Q: The target is the PspA-associated domain-containing protein, perhaps only one domain of it. Its sequence is: MIVRIMGEGQVRLADGHLTELNKLDDELLSEMENGDGPGFRRTLQALLTRVRDLGEPLPDDSLEPSELILPSPDATLDEVRDLLSDDGLIPG

The binder is a nanobody, and both chains are numbered sequentially as shown. Its starting sequence is: EVQLVESGGGLVQPGGSLRLSCAASGFTISNAVMAWFRQAPGKEREGVSGIFVAYDITYYADSVKGRFTISSDNAKNTVYLQMNSLRPEDTAVYYCARLRRRGPIVRFGSEPDYWGKGTLVTVSS

The two are predicted to dock like this:
Amino acid sequence: MIVRIMGEGQVRLADGHLTELNKLDDELLSEMENGDGPGFRRTLQALLTRVRDLGEPLPDDSLEPSELILPSPDATLDEVRDLLSDDGLIPG
Amino acid sequence: EVQLVESGGGLVQPGGSLRLSCAASGFTISNAVMAWFRQAPGKEREGVSGIFVAYDITYYADSVKGRFTISSDNAKNTVYLQMNSLRPEDTAVYYCARLRRRGPIVRFGSEPDYWGKGTLVTVSS
Repeated sequence: MIVRIMGEGQVRLADGHLTELNKLDDELLSEMENGDGPGFRRTLQALLTRVRDLGEPLPDDSLEPSELILPSPDATLDEVRDLLSDDGLIPG
Repeated sequence: EVQLVESGGGLVQPGGSLRLSCAASGFTISNAVMAWFRQAPGKEREGVSGIFVAYDITYYADSVKGRFTISSDNAKNTVYLQMNSLRPEDTAVYYCARLRRRGPIVRFGSEPDYWGKGTLVTVSS
């Protein structure tokens, strides 16, 4: 599968890793719901590090469509929450 | 209430083109992940294309890549599917959908939380 890290680029990743990524996504969601900024930061860096370690980077001018889109390494809890909260996707 | 209303389906000859529209109400599409699905007679509903509107990031199924183009217009709160070089196997009911988002990862394979009523596309000589 092709994974885009916003502000960084694309990585080719074997599909077998999707379960681990979903677990980290659930941890990120829980940290966002609890307002745990340090936990969110830690889990986001763990997610991105795993994708970088397990994946093969694609050239910056690649035309491959992304199947997954991950937050920027610099994304804050509040920035990501704002993208999820538009028109009732996540209350508050 | 969230509603998705498709239009633009019809009868077209092989090699022809159609443009489908999906007008959204009850939410703004600007941060949504929107998708088109289709269901051919006797087959399971399948994903065709998706768009993460905020960054204009698109996805296409292999069977339509290079022939179909998904796009959006935030001012009209509408998603489009331009279908070119149509083939008989593209005959299906086409559905607009909003994909569920729970966590920070955007996935074009996510299950929809809202569906449109569908619009029929028939490709026949």

Nothing here has been measured: the structures and every effect on binding are computer predictions.

Hypothetically, would methionine in place of Ile57 together with aspartate in place of Ile105 make this binder worse at binding the target or better?

A: Worse, and by a large margin, according to the prediction. In the starting design, Ile57 in the second CDR loop packs against the target's Met6 and Ile69. Ile105 in the third loop sits among the target's Leu21, Leu47, Leu68 and Leu70, and its backbone hydrogen-bonds to Asp25. With both mutations, neither new side chain can be placed with confidence. A likely reason is that aspartate brings a negative charge into a greasy pocket beside the target's own acidic Asp25. The two mutations came together, so their shares can't be separated. The starting design remains the baseline.

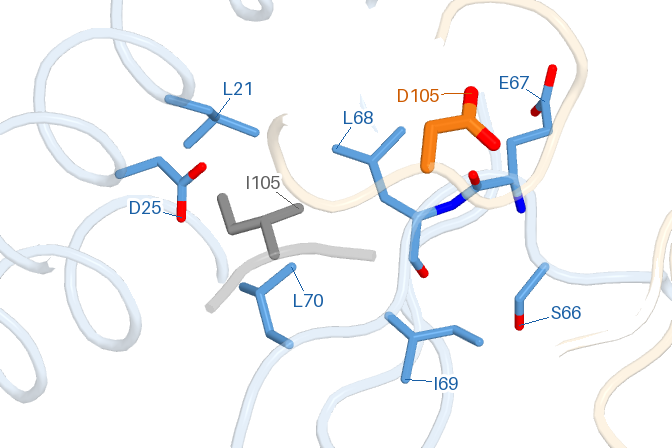
Aspartate in place of Ile105 (orange; old side chain gray), laid onto the earlier design's pose, near the target's Asp25, Leu68 and Leu70 (blue). The close-ups each come from a single predicted structure, whose polar contacts are dashed; the description keeps to bonds found in a majority of the models.

Q: Could tyrosine in place of Ser30 plus leucine in place of Tyr55 weaken the interaction with the target?

A: Yes, the prediction is that it weakens it. Ser30, in the first CDR loop, only grazes the target's Asp86, and Tyr30 finds no steady partner there. Tyr55, in the second loop, packs on Met6 and Leu83, whereas Leu55 keeps just a light touch on Met6. The neighboring Phe52 also loses its packing on Ile69. Leucine is smaller than tyrosine and has no ring, which may leave this patch poorly covered, though the pair was tested only together. The baseline is unchanged.

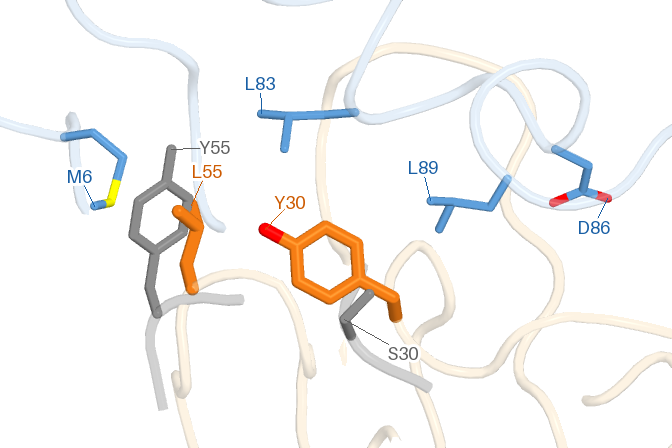
Tyrosine in place of Ser30 and leucine in place of Tyr55, near the target's Met6, Leu83 and Asp86.

Q: Quick sanity check on lysine in place of Thr28 with methionine in place of Arg102: gain, loss, or wash?

A: Loss, and a large one in the model. Position 28, in the first loop, makes the same faint contact with the target's Asp86 and Asp87 before and after. The visible change is in the third loop, where Arg102 forms a salt bridge with Asp26. Met102 has no charge to offer and merely brushes Leu29. Losing that charge pairing probably accounts for much of the drop, though the lysine can't be fully cleared. The baseline stays put.

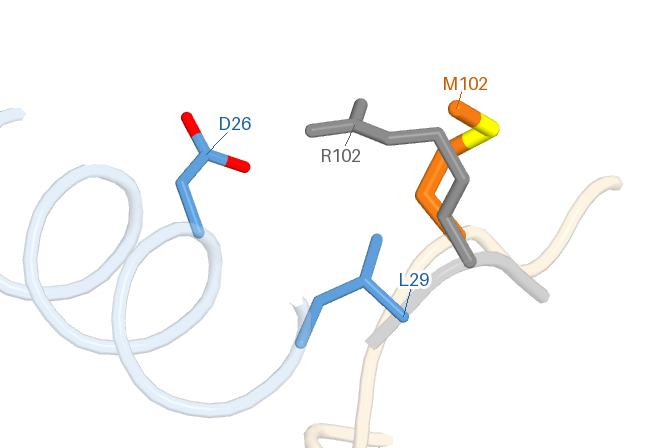
Methionine in place of Arg102, near the target's Asp26 and Leu29.

Q: If the binder carried isoleucine in place of Phe52, would its binding to the target get stronger?

A: No, it is predicted to weaken instead, and sharply. Phe52, in the second loop, lies against the target's Ile69. The model can't settle on a position for Ile52, so there is no reliable new contact to compare. Both residues are hydrophobic, so greasiness alone doesn't seem to be enough; the larger aromatic ring may be what this spot needs. The baseline keeps Phe52.

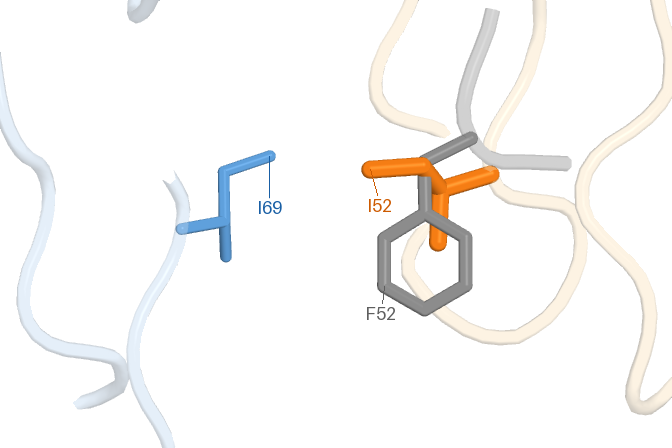
Isoleucine in place of Phe52, near the target's Ile69.

Q: True or false: with valine in place of Ile105, the binder no longer binds the target as well as the baseline.

A: True, it is expected to bind less well. Val105 keeps the backbone hydrogen bond to Asp25 and still packs on Asp25, Leu68 and Leu70. What it gives up is the packing that Ile105 has on Leu21 and Leu47. Valine is one carbon shorter, so it probably fills the pocket less completely. Ile105 stays in the baseline.

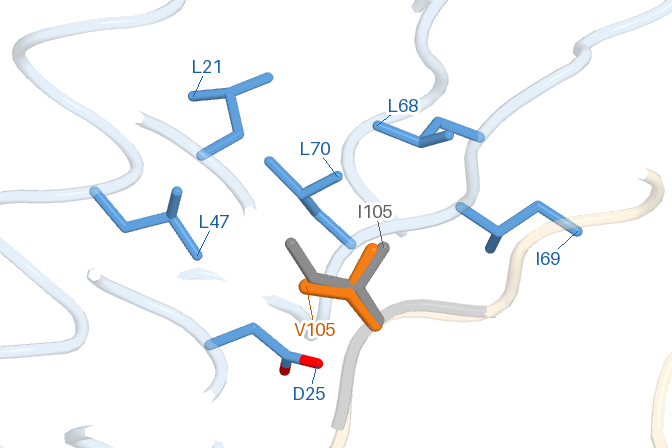
Valine in place of Ile105, near the target's Leu21, Asp25, Leu47, Leu68 and Leu70.

Q: Is binding gained or reduced with tryptophan in place of Tyr59 and methionine in place of Phe108?

A: Gained, and by a wide margin, in the prediction. Tyr59, in the second loop, packs on the target's Pro65 and Glu67; Trp59 only skims Pro65. In the third loop, Met108 repeats what Phe108 did, with packing on Glu67 and Ile69 and a backbone-to-backbone hydrogen bond with Glu67. Nearby, Pro104 trades packing on Pro71 for packing on Leu29. These contacts don't explain so large a gain, and the step can't say which mutation brings it. Both are carried forward, so the baseline now has Trp59 and Met108.

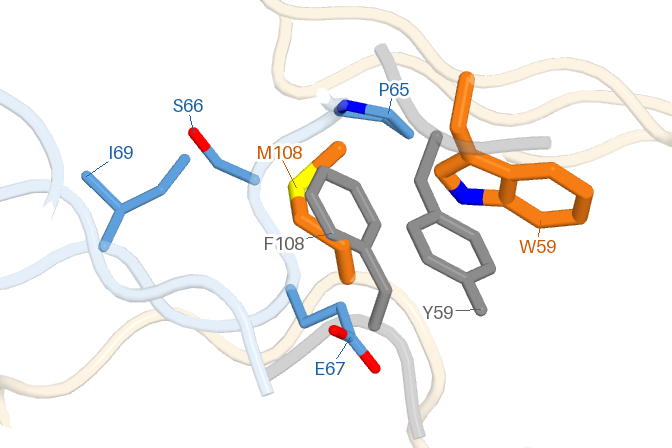
Tryptophan in place of Tyr59 and methionine in place of Phe108, near the target's Pro65, Glu67 and Ile69.

Q: Hypothetically, would isoleucine in place of Met108 make this binder worse at binding the target or better?

A: Much worse, by prediction. Ile108 keeps the backbone hydrogen bond with Glu67 and the packing on that residue, but it no longer packs on Ile69. Pro104 also loses its packing on Leu29. Isoleucine is shorter and branched close to the backbone, so it may not reach Ile69 as the longer methionine does. Met108 stays in the baseline.

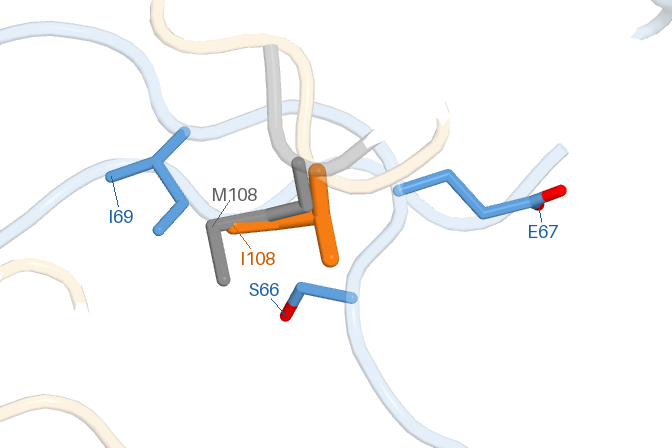
Isoleucine in place of Met108, near the target's Ser66, Glu67 and Ile69.

Q: Could glycine in place of Arg102 plus lysine in place of Val106 weaken the interaction with the target?

A: Yes, it likely weakens it a great deal, the model suggests. Arg102 has its salt bridge with Asp26, while Val106 packs on Ile69 and shares a backbone-to-backbone hydrogen bond with it. Neither replacement gets a trustworthy placement. Glycine has no side chain with which to pair with Asp26, and that alone could be costly; the lysine may add to the damage, but this step can't divide the blame. The baseline is unchanged.

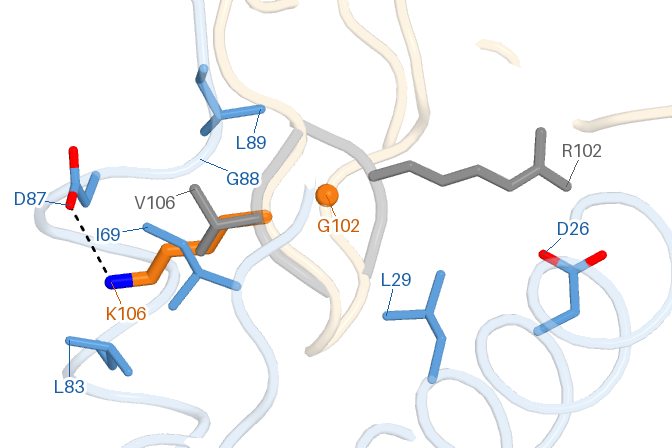
Glycine in place of Arg102 and lysine in place of Val106, near the target's Asp26 and Ile69.

Q: Quick sanity check on lysine in place of Ala54 with phenylalanine in place of Met108: gain, loss, or wash?

A: Loss, and a big one on the computed ranking. On paper the contacts look richer. Lys54, in the second loop, packs on Leu83, where Ala54 hardly reached it. Phe108 keeps the contacts with Glu67 and Ile69 and adds Ser66. Pro104, meanwhile, returns from Leu29 to Pro71. The contacts don't account for the loss, and the two mutations can't be told apart here. The baseline keeps Ala54 and Met108.

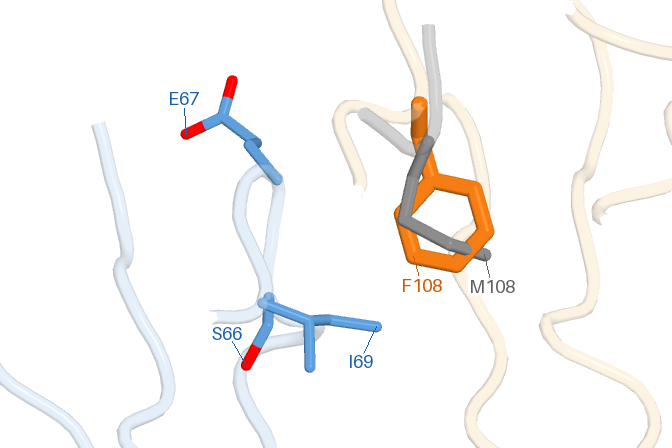
Phenylalanine in place of Met108, near the target's Ser66, Glu67 and Ile69.

Q: If the binder carried phenylalanine in place of Gly109, would its binding to the target get stronger?

A: Yes, it would get stronger, the prediction says. Gly109, in the third loop, has no steady contact with the target. Phe109 packs on Glu67, and two neighbors gain as well: Phe52 packs on Leu83 and Arg101 on Leu84. The likely benefit is simple: a large side chain covers surface that glycine leaves bare. Phe109 joins the baseline.

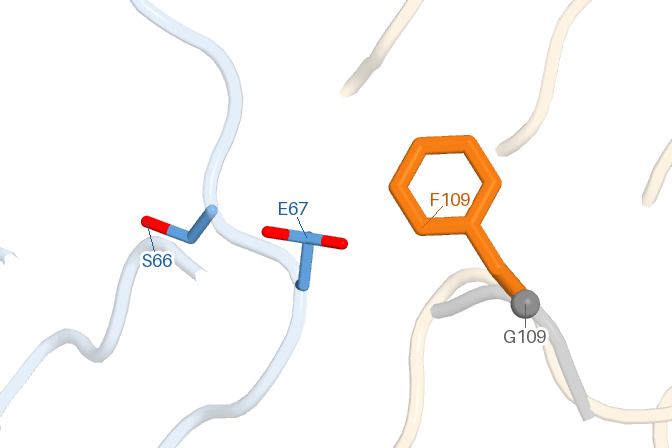
Phenylalanine in place of Gly109, near the target's Ser66 and Glu67.

Q: True or false: with tryptophan in place of Val106, the binder no longer binds the target as well as the baseline.

A: True, it is predicted to bind far less well. Trp106 retains Val106's backbone pairing with Ile69 and its packing there, and even adds packing on Leu83 and Leu84. In exchange, Phe52 loses its hold on Leu83. Tryptophan is much bulkier than valine, so it may be crowding its neighbors, and extra contacts don't make up for that. Val106 stays in the baseline.

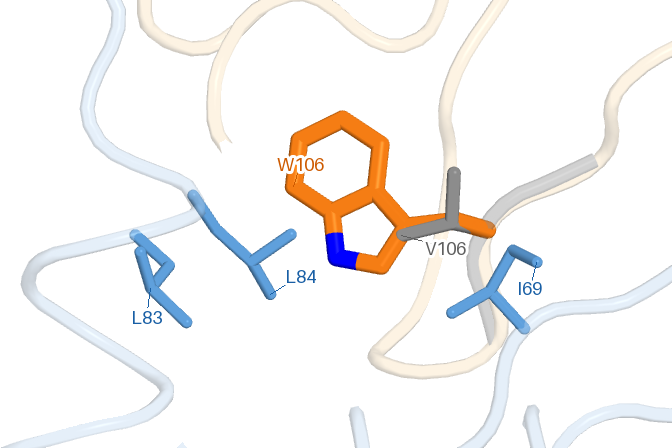
Tryptophan in place of Val106, near the target's Ile69, Leu83 and Leu84.

Q: Is binding gained or reduced with isoleucine in place of Thr28?

A: Neither; the model has it about unchanged. Thr28 has no steady contact in the current baseline, and Ile28 only grazes Asp87 and Leu89. With so little contact either way, a small effect is unsurprising. The mutation is not adopted, and the baseline keeps Thr28.

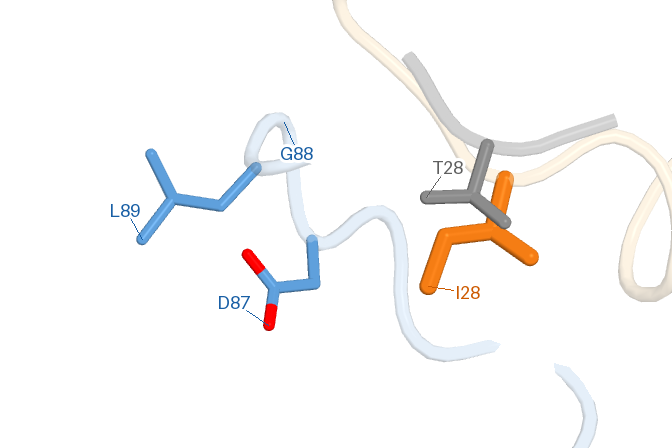
Isoleucine in place of Thr28, near the target's Asp87 and Leu89.

Q: Hypothetically, would that same isoleucine in place of Thr28, now joined by serine in place of Asn31, make this binder worse at binding the target or better?

A: Better, by prediction. Asn31, in the first loop, packs on Leu83; Ser31 packs on Leu84 instead. Ile28 still makes only a glancing contact, now with Asp86. Elsewhere, Pro104 loses its packing on Val80 and Ile105 loses Leu21, so the contacts don't explain the gain. Since Ile28 alone made no real difference, the improvement seems to depend on Ser31, either by itself or in combination with Ile28. Both mutations enter the baseline.

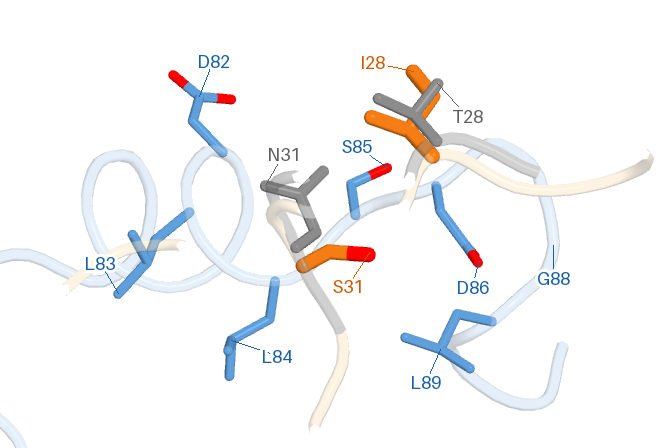
Isoleucine in place of Thr28 and serine in place of Asn31, near the target's Leu83, Leu84 and Asp86.

Q: Could phenylalanine in place of Pro104 plus tyrosine in place of Met108 weaken the interaction with the target?

A: Yes, it is expected to weaken it severely. Pro104, in the third loop, packs on Asp25, Leu28, Leu29 and Met32. Met108 packs on Ser66, Glu67 and Ile69 and keeps its backbone bond with Glu67. Neither new side chain has a dependable modelled position. Two larger aromatic residues may be too much for a closely packed loop, but the step doesn't show which one does the harm. The baseline stays as it is.

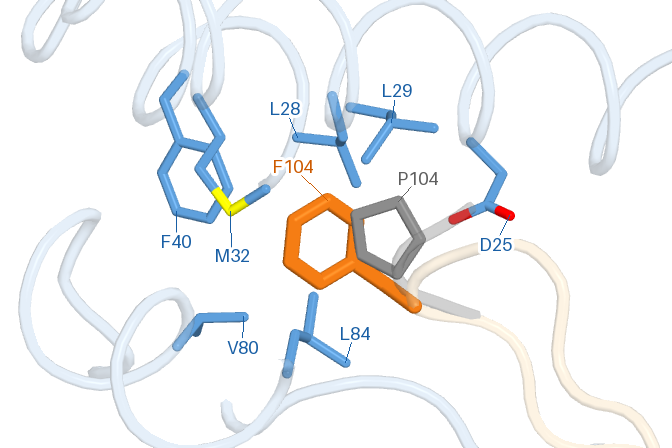
Phenylalanine in place of Pro104, near the target's Asp25, Leu28, Leu29 and Met32.

Q: Quick sanity check on phenylalanine in place of Ser31 with tryptophan in place of Phe52: gain, loss, or wash?

A: Loss, in the model's estimate. Phe31 packs on Leu83 where Ser31 packed on Leu84. Trp52 holds on to Ile69 but drops the Leu84 contact that Phe52 has. Pro104 picks up Val80 and lets go of Asp25. With both mutations present, contact with Leu84 is lost at both positions, which may be part of the cost. Ser31 and Phe52 remain in the baseline.

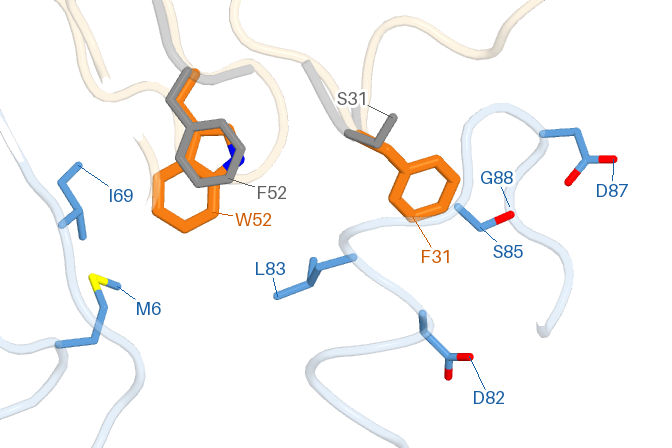
Phenylalanine in place of Ser31 and tryptophan in place of Phe52, near the target's Ile69 and Leu83.

Q: If the binder carried phenylalanine in place of Tyr55, would its binding to the target get stronger?

A: No, binding is predicted to stay about the same. Phe55 packs on Met6 and Leu83 just as Tyr55 does. The only difference between the two is tyrosine's hydroxyl group, which therefore seems to matter little here; the ring appears to do the work. The baseline keeps Tyr55.

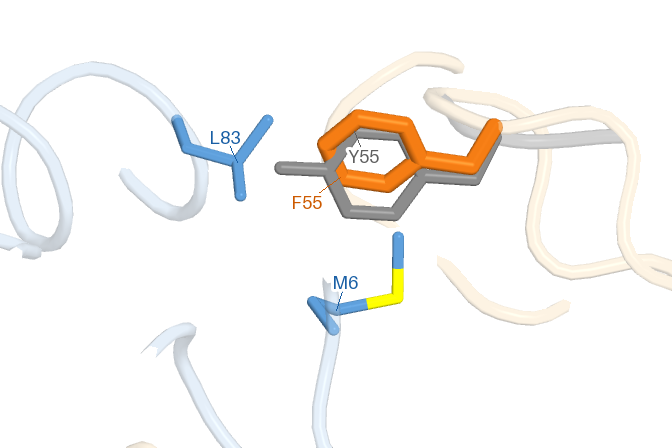
Phenylalanine in place of Tyr55, near the target's Met6 and Leu83.

Q: True or false: with asparagine in place of Ile105, the binder no longer binds the target as well as the baseline.

A: True, and the predicted drop is large. Ile105 packs on Asp25, Leu47, Leu68 and Leu70, with its backbone hydrogen-bonded to Asp25. Asn105 has no confident placement. It is close to isoleucine in size but polar, so it probably sits poorly among those leucines. Ile105 stays.

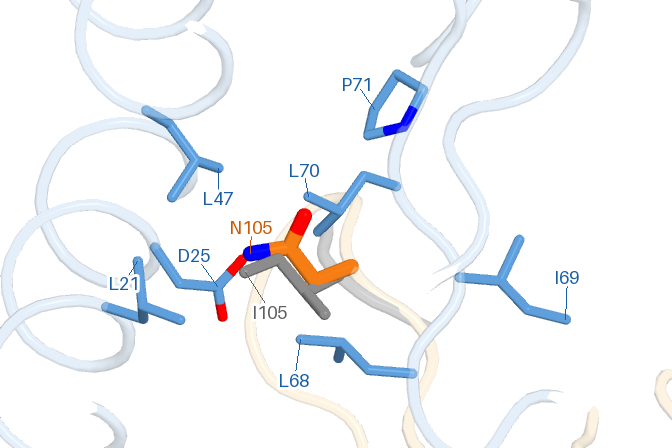
Asparagine in place of Ile105, near the target's Asp25, Leu47, Leu68 and Leu70.

Q: Which design ranks best overall, then?

A: The baseline that came out of the Thr28 and Asn31 step. It differs from the start by Ile28, Ser31, Trp59, Met108 and Phe109, and is predicted to bind far better than the starting design. Its sequence is: EVQLVESGGGLVQPGGSLRLSCAASGFIISSAVMAWFRQAPGKEREGVSGIFVAYDITWYADSVKGRFTISSDNAKNTVYLQMNSLRPEDTAVYYCARLRRRGPIVRMFSEPDYWGKGTLVTVSS

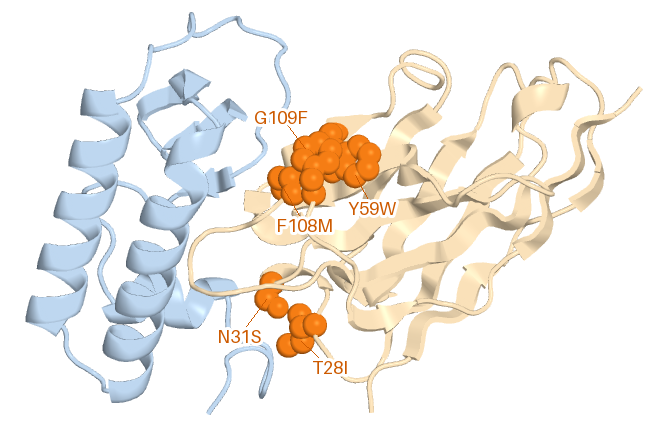
The whole final complex, with the target in pale blue, the binder in pale orange, and the side chains that differ from the start as orange spheres.

Q: What does this target want from a binder?

A: The predictions favor a third CDR loop that does most of the work. Position 105 wants isoleucine, filling a pocket lined by the target's Leu47, Leu68 and Leu70: valine falls short, and asparagine fails badly. Position 102 favors arginine, to pair with Asp26; both replacements lacked its charge and ranked far lower, though each came with a second mutation. Position 106 favors the compact valine against Ile69, since tryptophan costs a lot despite adding contacts.

At position 108, methionine is the best residue tried. Isoleucine is clearly worse on its own, while phenylalanine and tyrosine were tested only alongside other mutations. Position 109 gains from phenylalanine over glycine. Pro104 is best left alone, though its one replacement was also paired.

In the second loop, position 52 favors phenylalanine over isoleucine, and position 55 accepts either tyrosine or phenylalanine against Met6 and Leu83. Trp59 belongs to a winning pair, but its own share is unknown. In the first loop, Ser31 looks helpful alongside Ile28, which does little alone.

What to avoid is polarity in the leucine pocket, loss of the positive charge facing Asp26, and bulk added where the fit is already close. A longer list of contacts is no guarantee either: some variants gained contacts and still ranked far worse.